Review of a nanobody designed against a phage tail assembly chaperone

The target was the phage tail assembly chaperone protein (E, or 41 or 14) from Thermoactinomycetaceae, or possibly one domain of it: MANKQRGYVEVTLDRRRRLKFDLNALSELEGALGKPVTQLNDSTVGMQELRAMVWAGLLHEDPGLTLRDTGEIIELERIEAITEKVTEALLAAFPQGEGKNGKGGPTGTGRKPSASPSGRSA

The starting binder was a nanobody of 125 residues: DVQLVESGGGLVQPGGSLRLSCAASGRTVSGDTMGWFRQAPGKEREFVVAISSSGNTKDAVSLEGRFTISRDNAKNTVYLQINSLRPEDTAVYYCASTWGPFTSPLDKDHLYQYWGQGTLVTVSS

Folding the sequences together gives this model.
Amino acid sequence: MANKQRGYVEVTLDRRRRLKFDLNALSELEGALGKPVTQLNDSTVGMQELRAMVWAGLLHEDPGLTLRDTGEIIELERIEAITEKVTEALLAAFPQGEGKNGKGGPTGTGRKPSASPSGRSA
Amino acid sequence: DVQLVESGGGLVQPGGSLRLSCAASGRTVSGDTMGWFRQAPGKEREFVVAISSSGNTKDAVSLEGRFTISRDNAKNTVYLQINSLRPEDTAVYYCASTWGPFTSPLDKDHLYQYWGQGTLVTVSS
Repeated sequence: MANKQRGYVEVTLDRRRRLKFDLNALSELEGALGKPVTQLNDSTVGMQELRAMVWAGLLHEDPGLTLRDTGEIIELERIEAITEKVTEALLAAFPQGEGKNGKGGPTGTGRKPSASPSGRSA
Repeated sequence: DVQLVESGGGLVQPGGSLRLSCAASGRTVSGDTMGWFRQAPGKEREFVVAISSSGNTKDAVSLEGRFTISRDNAKNTVYLQINSLRPEDTAVYYCASTWGPFTSPLDKDHLYQYWGQGTLVTVSS
């Protein structure tokens, strides 16, 4: 929850890492997948797609990371948890109803504004 | 445009059963995670039950297994079976969906991208 304000999702791999999808990461991911990310679902995601998703999500902190490196840090017994974290991060890159009408439900009434950036300008 | 339309709400007696439907249009939801949420008067919206595209389900433990989700992909529709209805089940019930490669159902409303308008279930006291 707290990581949504900073645009990242924490995931446990070889260590605790932060997943974030900016436009560059999305572009790299779509290139590796050969299709738009909005076509992903649990029926179309195999190991190649999962690795590409994790890889792209790590590029913001580790731009030299390769797909092979990424495959080495994904523990097979943790695949379900990793898939959930990387998908959460991926969805966070798209507009959602949190703090905005229409996407979080018909009323969205309990939604508080996200914290404003602490703007300091002189 | 994606639309989710709930139906089947109404007035029921305590101990009764009810089946809600959620018909989707504008998008094939067979690849989506689908969920049901509810909002009672004066309360926050709460998770009820969800189903992944592969058929895995999760329900709110507090509802004691009285709520069962199923899907019919040929009809682009999900269902909510509510058994042993109680007055505290009175709420507007919302269907929601989201795309993504989730292998487990989602119990967090902020992850759902499409929402229906809701259908009212009233359990007489």

The site combined helical target residues, both hydrophobic (V37, L50, M53, L90, L91) and polar (E80, T83, E84, T87, E88), with a loop around L40 to V45 and a glycine-rich stretch beyond F94. Residues are numbered sequentially along each chain, not by an antibody scheme. All structures and binding outcomes here were computed, and none was measured.

1. The first candidate carried W99E, G100Q and P101R in the binder's CDR3, and computed binding went down. Large polar side chains took the place of an aromatic ring and two residues that shape a loop's backbone. Neither this candidate nor the starting design could be placed reliably on the target, so contacts could not explain the decline.

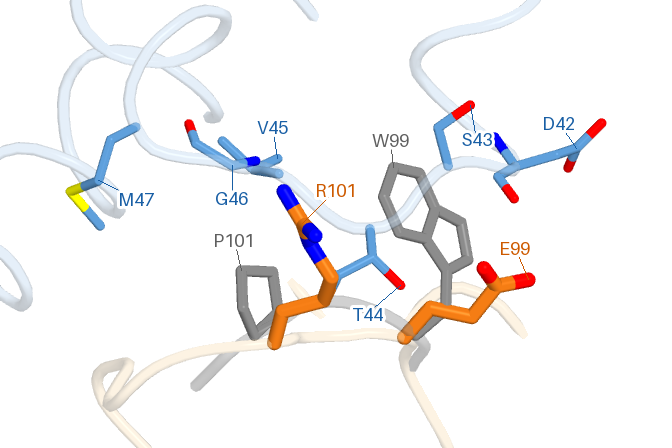
P101R and W99E near target D42, S43 and V45, with the old binder laid onto the new pose, old side chains in gray, new ones in orange and target residues in blue. Each close-up shows one of several predicted models, with close polar atoms joined by dashes; only those that persist from model to model count as bonds in the text.

2. With S53A and S54R in CDR2 and G100K in CDR3, computed binding fell below that of the start. The replacements removed small hydroxyl groups and added long, positive side chains. The binder's position remained uncertain, leaving the cause unknown.

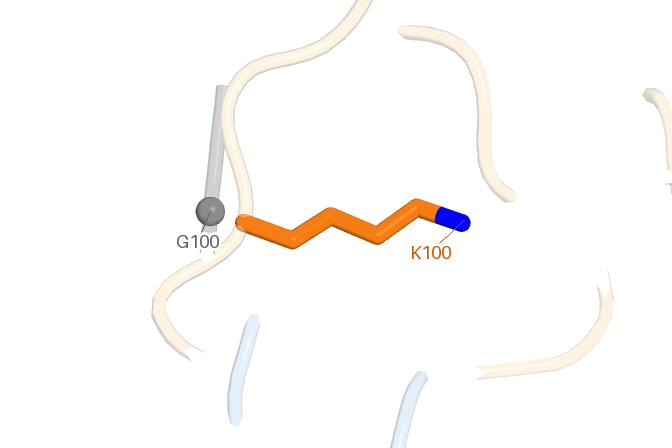
G100K, with the old binder laid onto the new pose and no target residue near enough to draw.

3. Combining G31R in CDR1, S53G in CDR2 and F102G in CDR3 left computed binding about level. This candidate did have a defined position, in which R31 made a backbone hydrogen bond to target N41 and a salt bridge with target D42. G102 only grazed target N41, and G53 had no lasting partner. The charge pairing came with no net gain, and the start remained the incumbent.

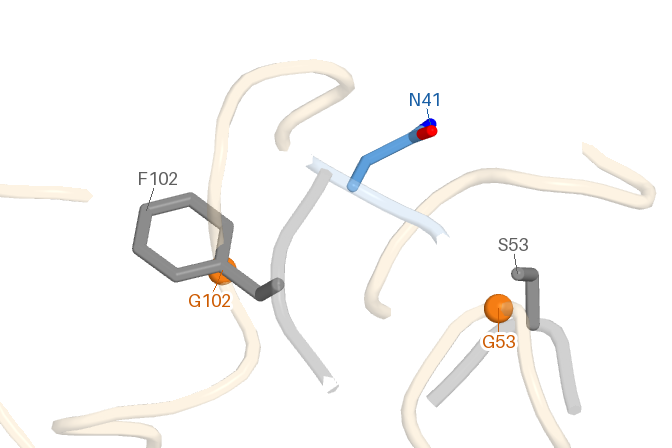
F102G and S53G with target N41, the old binder laid onto the new pose.

4. The CDR3 replacements S104A, D109E and L111E lowered computed binding. They removed a hydroxyl, lengthened an acidic side chain and turned a hydrophobic one into another acid. Without a dependable model of either complex, the loss could not be traced to any contact.

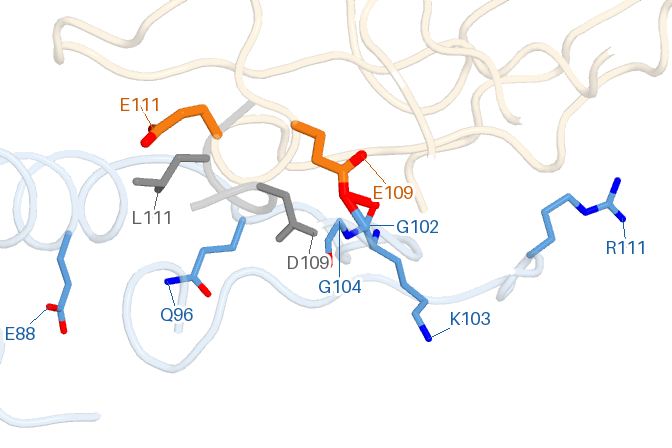
L111E and D109E near target E88, Q96, K103 and R111.

5. G100F, P101Q and L111S were tried in CDR3, and computed binding dropped. The loop gained a bulky ring while giving up proline's rigidity and leucine's hydrophobic surface. Again, no trustworthy placement emerged to show which change mattered.

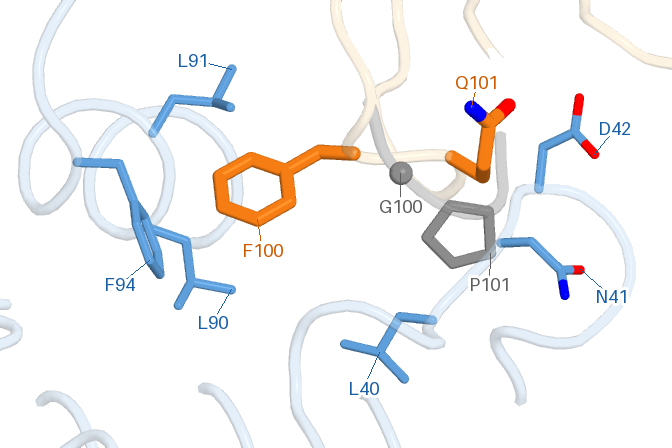
P101Q and G100F near target L40, N41, L91 and F94, with the old binder laid onto the new pose.

6. P105T, Q113L and Y114R were tried in CDR3, and computed binding rose. The binder now took a defined position, with T105 against target E84 and R114 against target G97. L113 rested on target L91 and formed a main-chain hydrogen bond with the backbone of target G97. Leucine plausibly suited that hydrophobic neighbor better than glutamine, although no replacement was tested alone. All three were carried forward in the new incumbent.

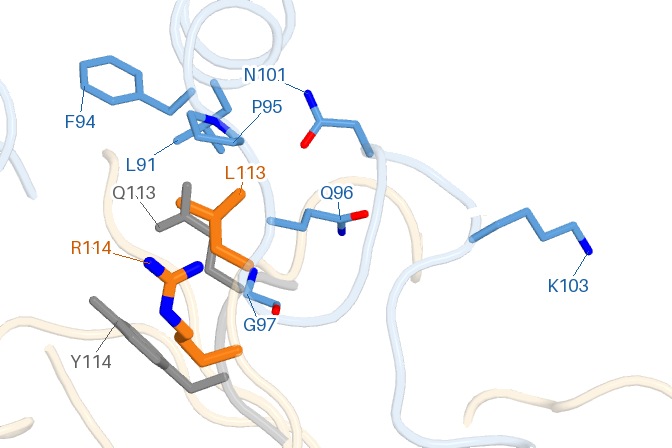
Q113L and Y114R near target L91, F94, Q96 and G97.

7. The next candidate combined G31L in CDR1, S52T in CDR2 and L111V in CDR3, and its computed binding went down. In the incumbent, G31 made a backbone hydrogen bond to target N41, S52 hydrogen-bonded to target D42, and L111 lay against target E88 and L91. The candidate could no longer be placed with confidence. Added bulk may have crowded the target loop, or the shorter valine may have failed to reach the helix.

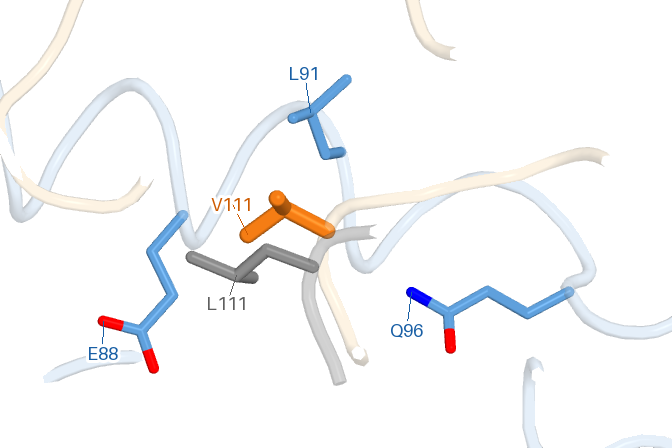
L111V beside target E88, L91 and Q96.

8. After P101N, F102L and L113V in CDR3, computed binding declined. The incumbent's P101 sat among target V45, M53, T83 and T87, F102 met target T87 and L91, and L113 also leaned on target L91. No reliable arrangement survived the replacements. A polar asparagine and smaller hydrophobic side chains probably covered this largely nonpolar surface less well.

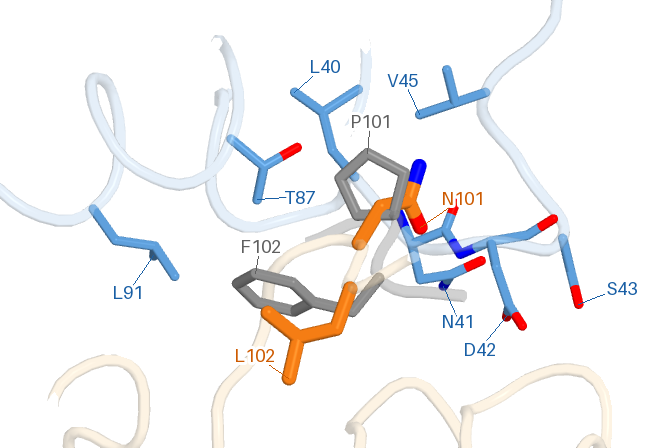
P101N and F102L near target V45, T87 and L91, with the candidate laid onto the incumbent's pose.

9. Pairing G100K with Y112L in CDR3 sent computed binding sharply down. G100 had shared a backbone hydrogen bond with target L40, whereas Y112 had no persistent target contact. The candidate's placement was uncertain. A long, charged lysine may not have fitted so close to the target backbone, though losing the ring at binder position 112 could also have altered CDR3's shape.

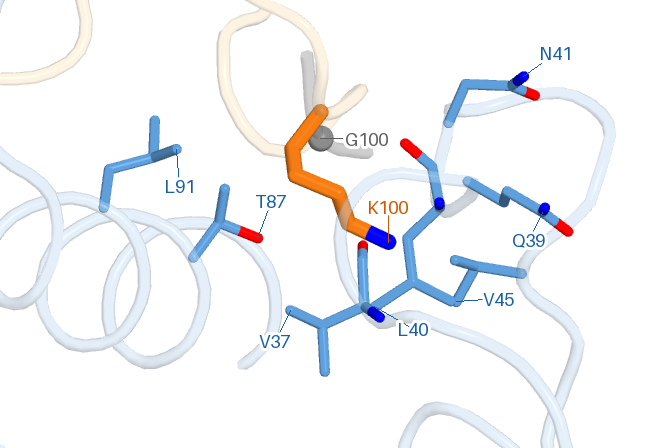
G100K near target V37, L40, N41 and T87, with the candidate laid onto the incumbent's pose.

10. Pairing S104F with Y112F in CDR3 sent computed binding sharply up. S104 had touched and hydrogen-bonded to target E80, whereas the phenylalanine spread across target I79, E80 and T83. F112, a ring now without its hydroxyl, just brushed target K103. The binder also shifted: N56 gained a hydrogen bond to target D42, and P101 settled against target L40 and N41. Meanwhile S53 lost its hold on target N41 and D42, and W99 left target F94. Either replacement, or the repositioning that accompanied them, could have produced the gain. This candidate became the incumbent.

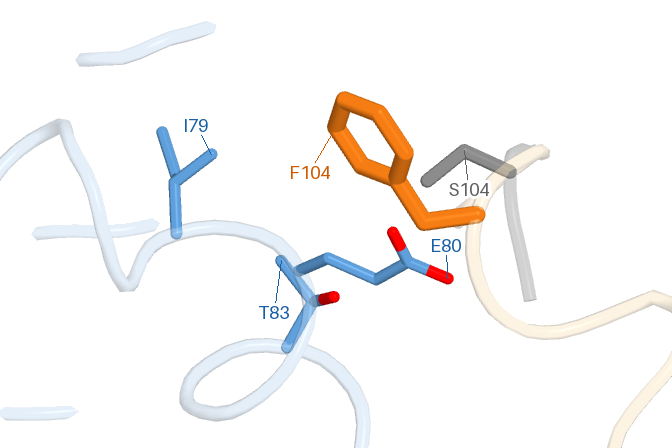
S104F beside target I79, E80 and T83, with the old binder laid onto the new pose.

11. S53E and S54T in CDR2, together with L113F in CDR3, brought a large fall in computed binding. Where S53 had skimmed target N41, E53 lay against it and hydrogen-bonded to target S43. F113 kept the contact with target L91 and added Q96. However, T54 lacked serine's hydrogen bond to target D42, and as the binder moved, S52 and N56 lost theirs too, while W99 left target V37. New P101 contacts with target M53, T87 and L90 did not compensate. Placing an acid near target D42 may have disrupted the polar network, as could a shift driven by the larger F113.

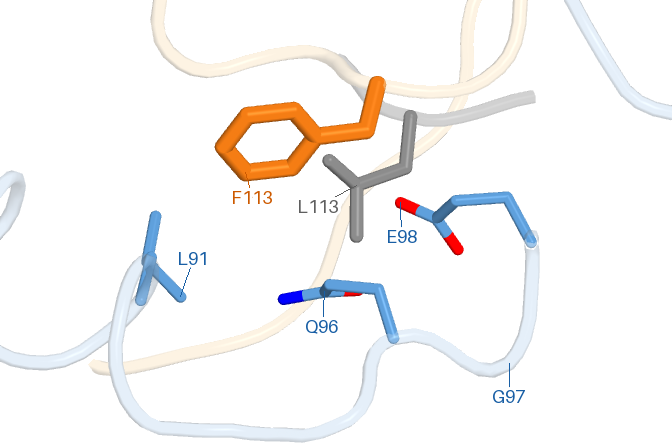
L113F near target L91, Q96, G97 and E98.

12. With W99K, F104Q and T105D in CDR3, computed binding dropped steeply. W99 had spanned target V37, T38, L90 and L91, F104 had covered target I79, E80 and T83, and T105 had met target T83 and E84. The candidate had no dependable position. Lysine was probably a poor substitute for a broad ring on a hydrophobic patch, and aspartate may have been repelled by target E84.

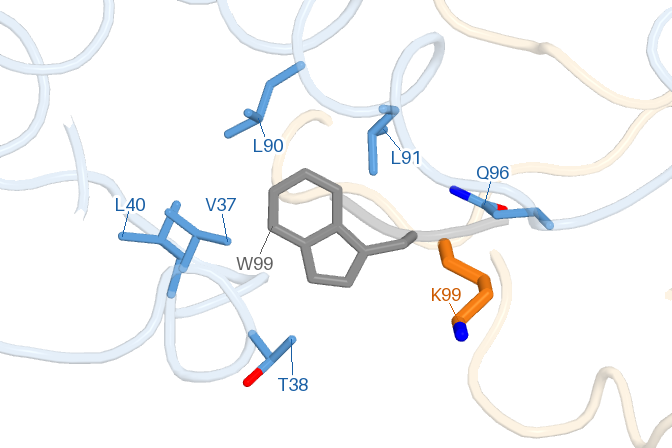
W99K near target V37, T38, L90 and L91.

13. The CDR3 set D107H, L113Q and R114Y cut computed binding substantially. Binder position 107 had no stable partner before or after. Y114 gained contact with target Q96, but Q113 only skimmed target L91, F94 and Q96, where leucine had sat against L91. The binder shifted, bringing W99 to target F94 and P101 from target N41 toward M53 and L90, while S54 and N56 lost their hydrogen bonds to target D42. Losing the leucine contact and these bonds was a plausible cause.

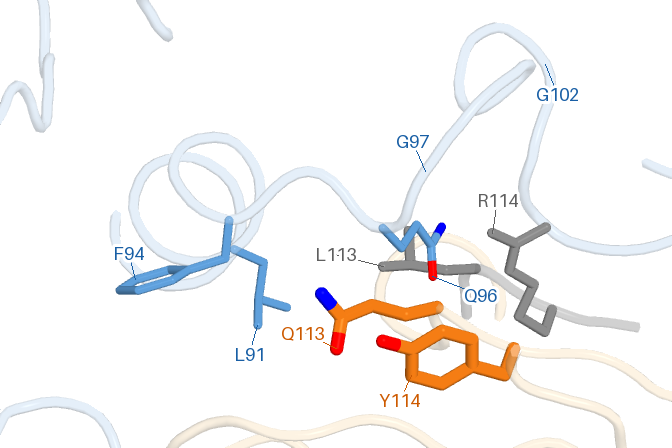
L113Q and R114Y near target L91, F94, Q96 and G97.

14. The CDR3 set G100S, F104S and R114Y raised computed binding. S100, like glycine, made only glancing contact with target T87. S104 stayed against target E80 and hydrogen-bonded to target T83, so a ring was not essential there. Whereas R114 had no consistent partner, Y114 hydrogen-bonded to the backbone of target G97 and lay on target G99. Elsewhere, framework R45 bonded to the backbone of target G104, and W99 regained target F94. T103 traded its hydrogen bond to target D42 for packing, and T105 left target T83 and E84. A closer fit to the glycine-rich stretch may have helped, although R114Y had not rescued candidate 13. All three replacements entered the incumbent.

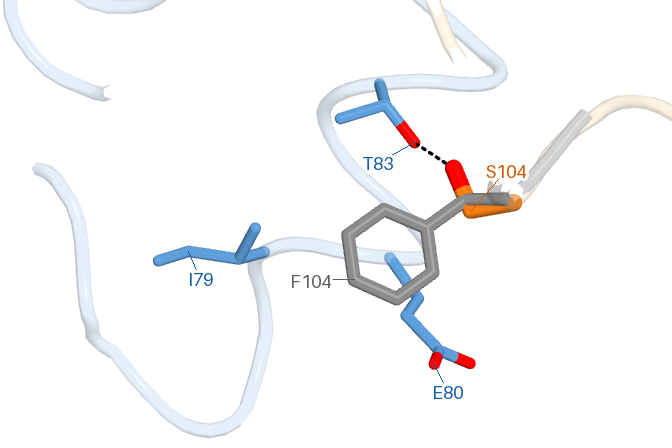
F104S beside target I79, E80 and T83.

15. S53N in CDR2, with S100P and D109E in CDR3, took computed binding far down. N53 only brushed target L40, N41 and D42, P100 lost serine's light touch on target T87, and binder position 109 remained unengaged. The binder moved, bringing S52 against target D42 and T105 back to target T83 and E84. In exchange, T103 left target D42, and hydrogen bonds broke between S104 and target T83 and between framework W115 and target N101. Proline's constrained backbone may have reshaped CDR3, though its effect was not isolated.

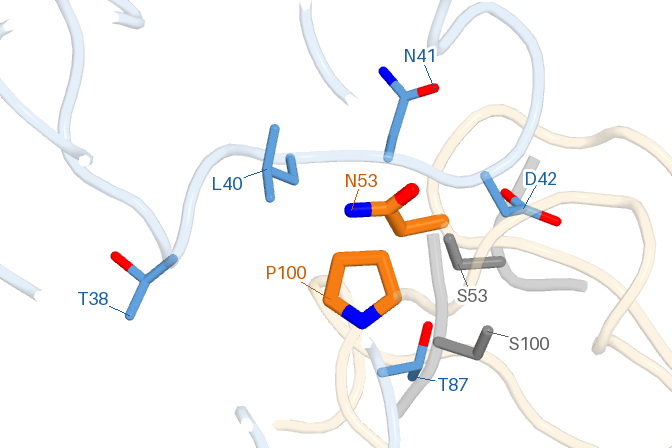
S100P and S53N near target L40, N41, D42 and T87.

Candidate 14 was the best design overall, with a confidently predicted interface and computed binding far above the start. Its net replacements were G100S, P105T, Y112F and Q113L, since positions 104 and 114 had reverted. Its sequence was: DVQLVESGGGLVQPGGSLRLSCAASGRTVSGDTMGWFRQAPGKEREFVVAISSSGNTKDAVSLEGRFTISRDNAKNTVYLQINSLRPEDTAVYYCASTWSPFTSTLDKDHLFLYWGQGTLVTVSS

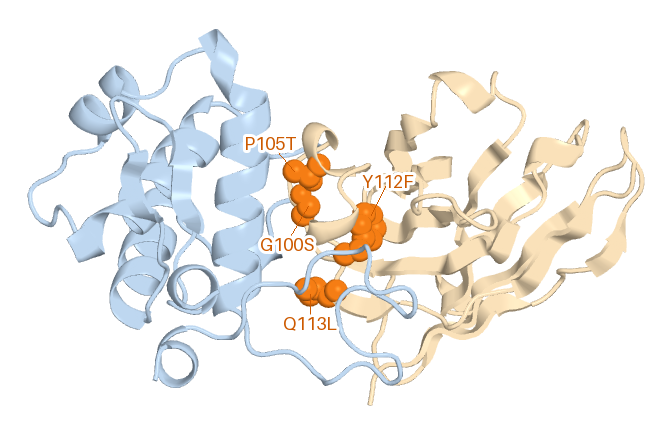
The final complex, with the target in pale blue, the binder in pale orange and side chains that differ from the start as orange spheres.

The predictions favored a hydrophobic CDR3 surface against the target helices: W99 across target V37, L90, L91 and neighboring F94, F102 against target V45, L50, M53 and T83, and leucines at binder positions 111 and 113 on target L91. Binder P101 fitted the target loop at L40 to V45. Around this core they favored small, neutral hydrogen-bond donors, with S52, S54 and N56 meeting target D42 and S104 meeting target T83, although phenylalanine was also accommodated at 104. Binder H110 bonded to target E84, while Y114 and framework residues V2, R45 and W115 held the glycine-rich stretch.

The predictions disfavored charge at binder position 99, large residues or proline at 100, polar residues at 101, shorter or polar side chains at 111 and 113, and bulkier CDR2 residues near target D42. Because every candidate combined replacements, these preferences remained inferences about the individual positions.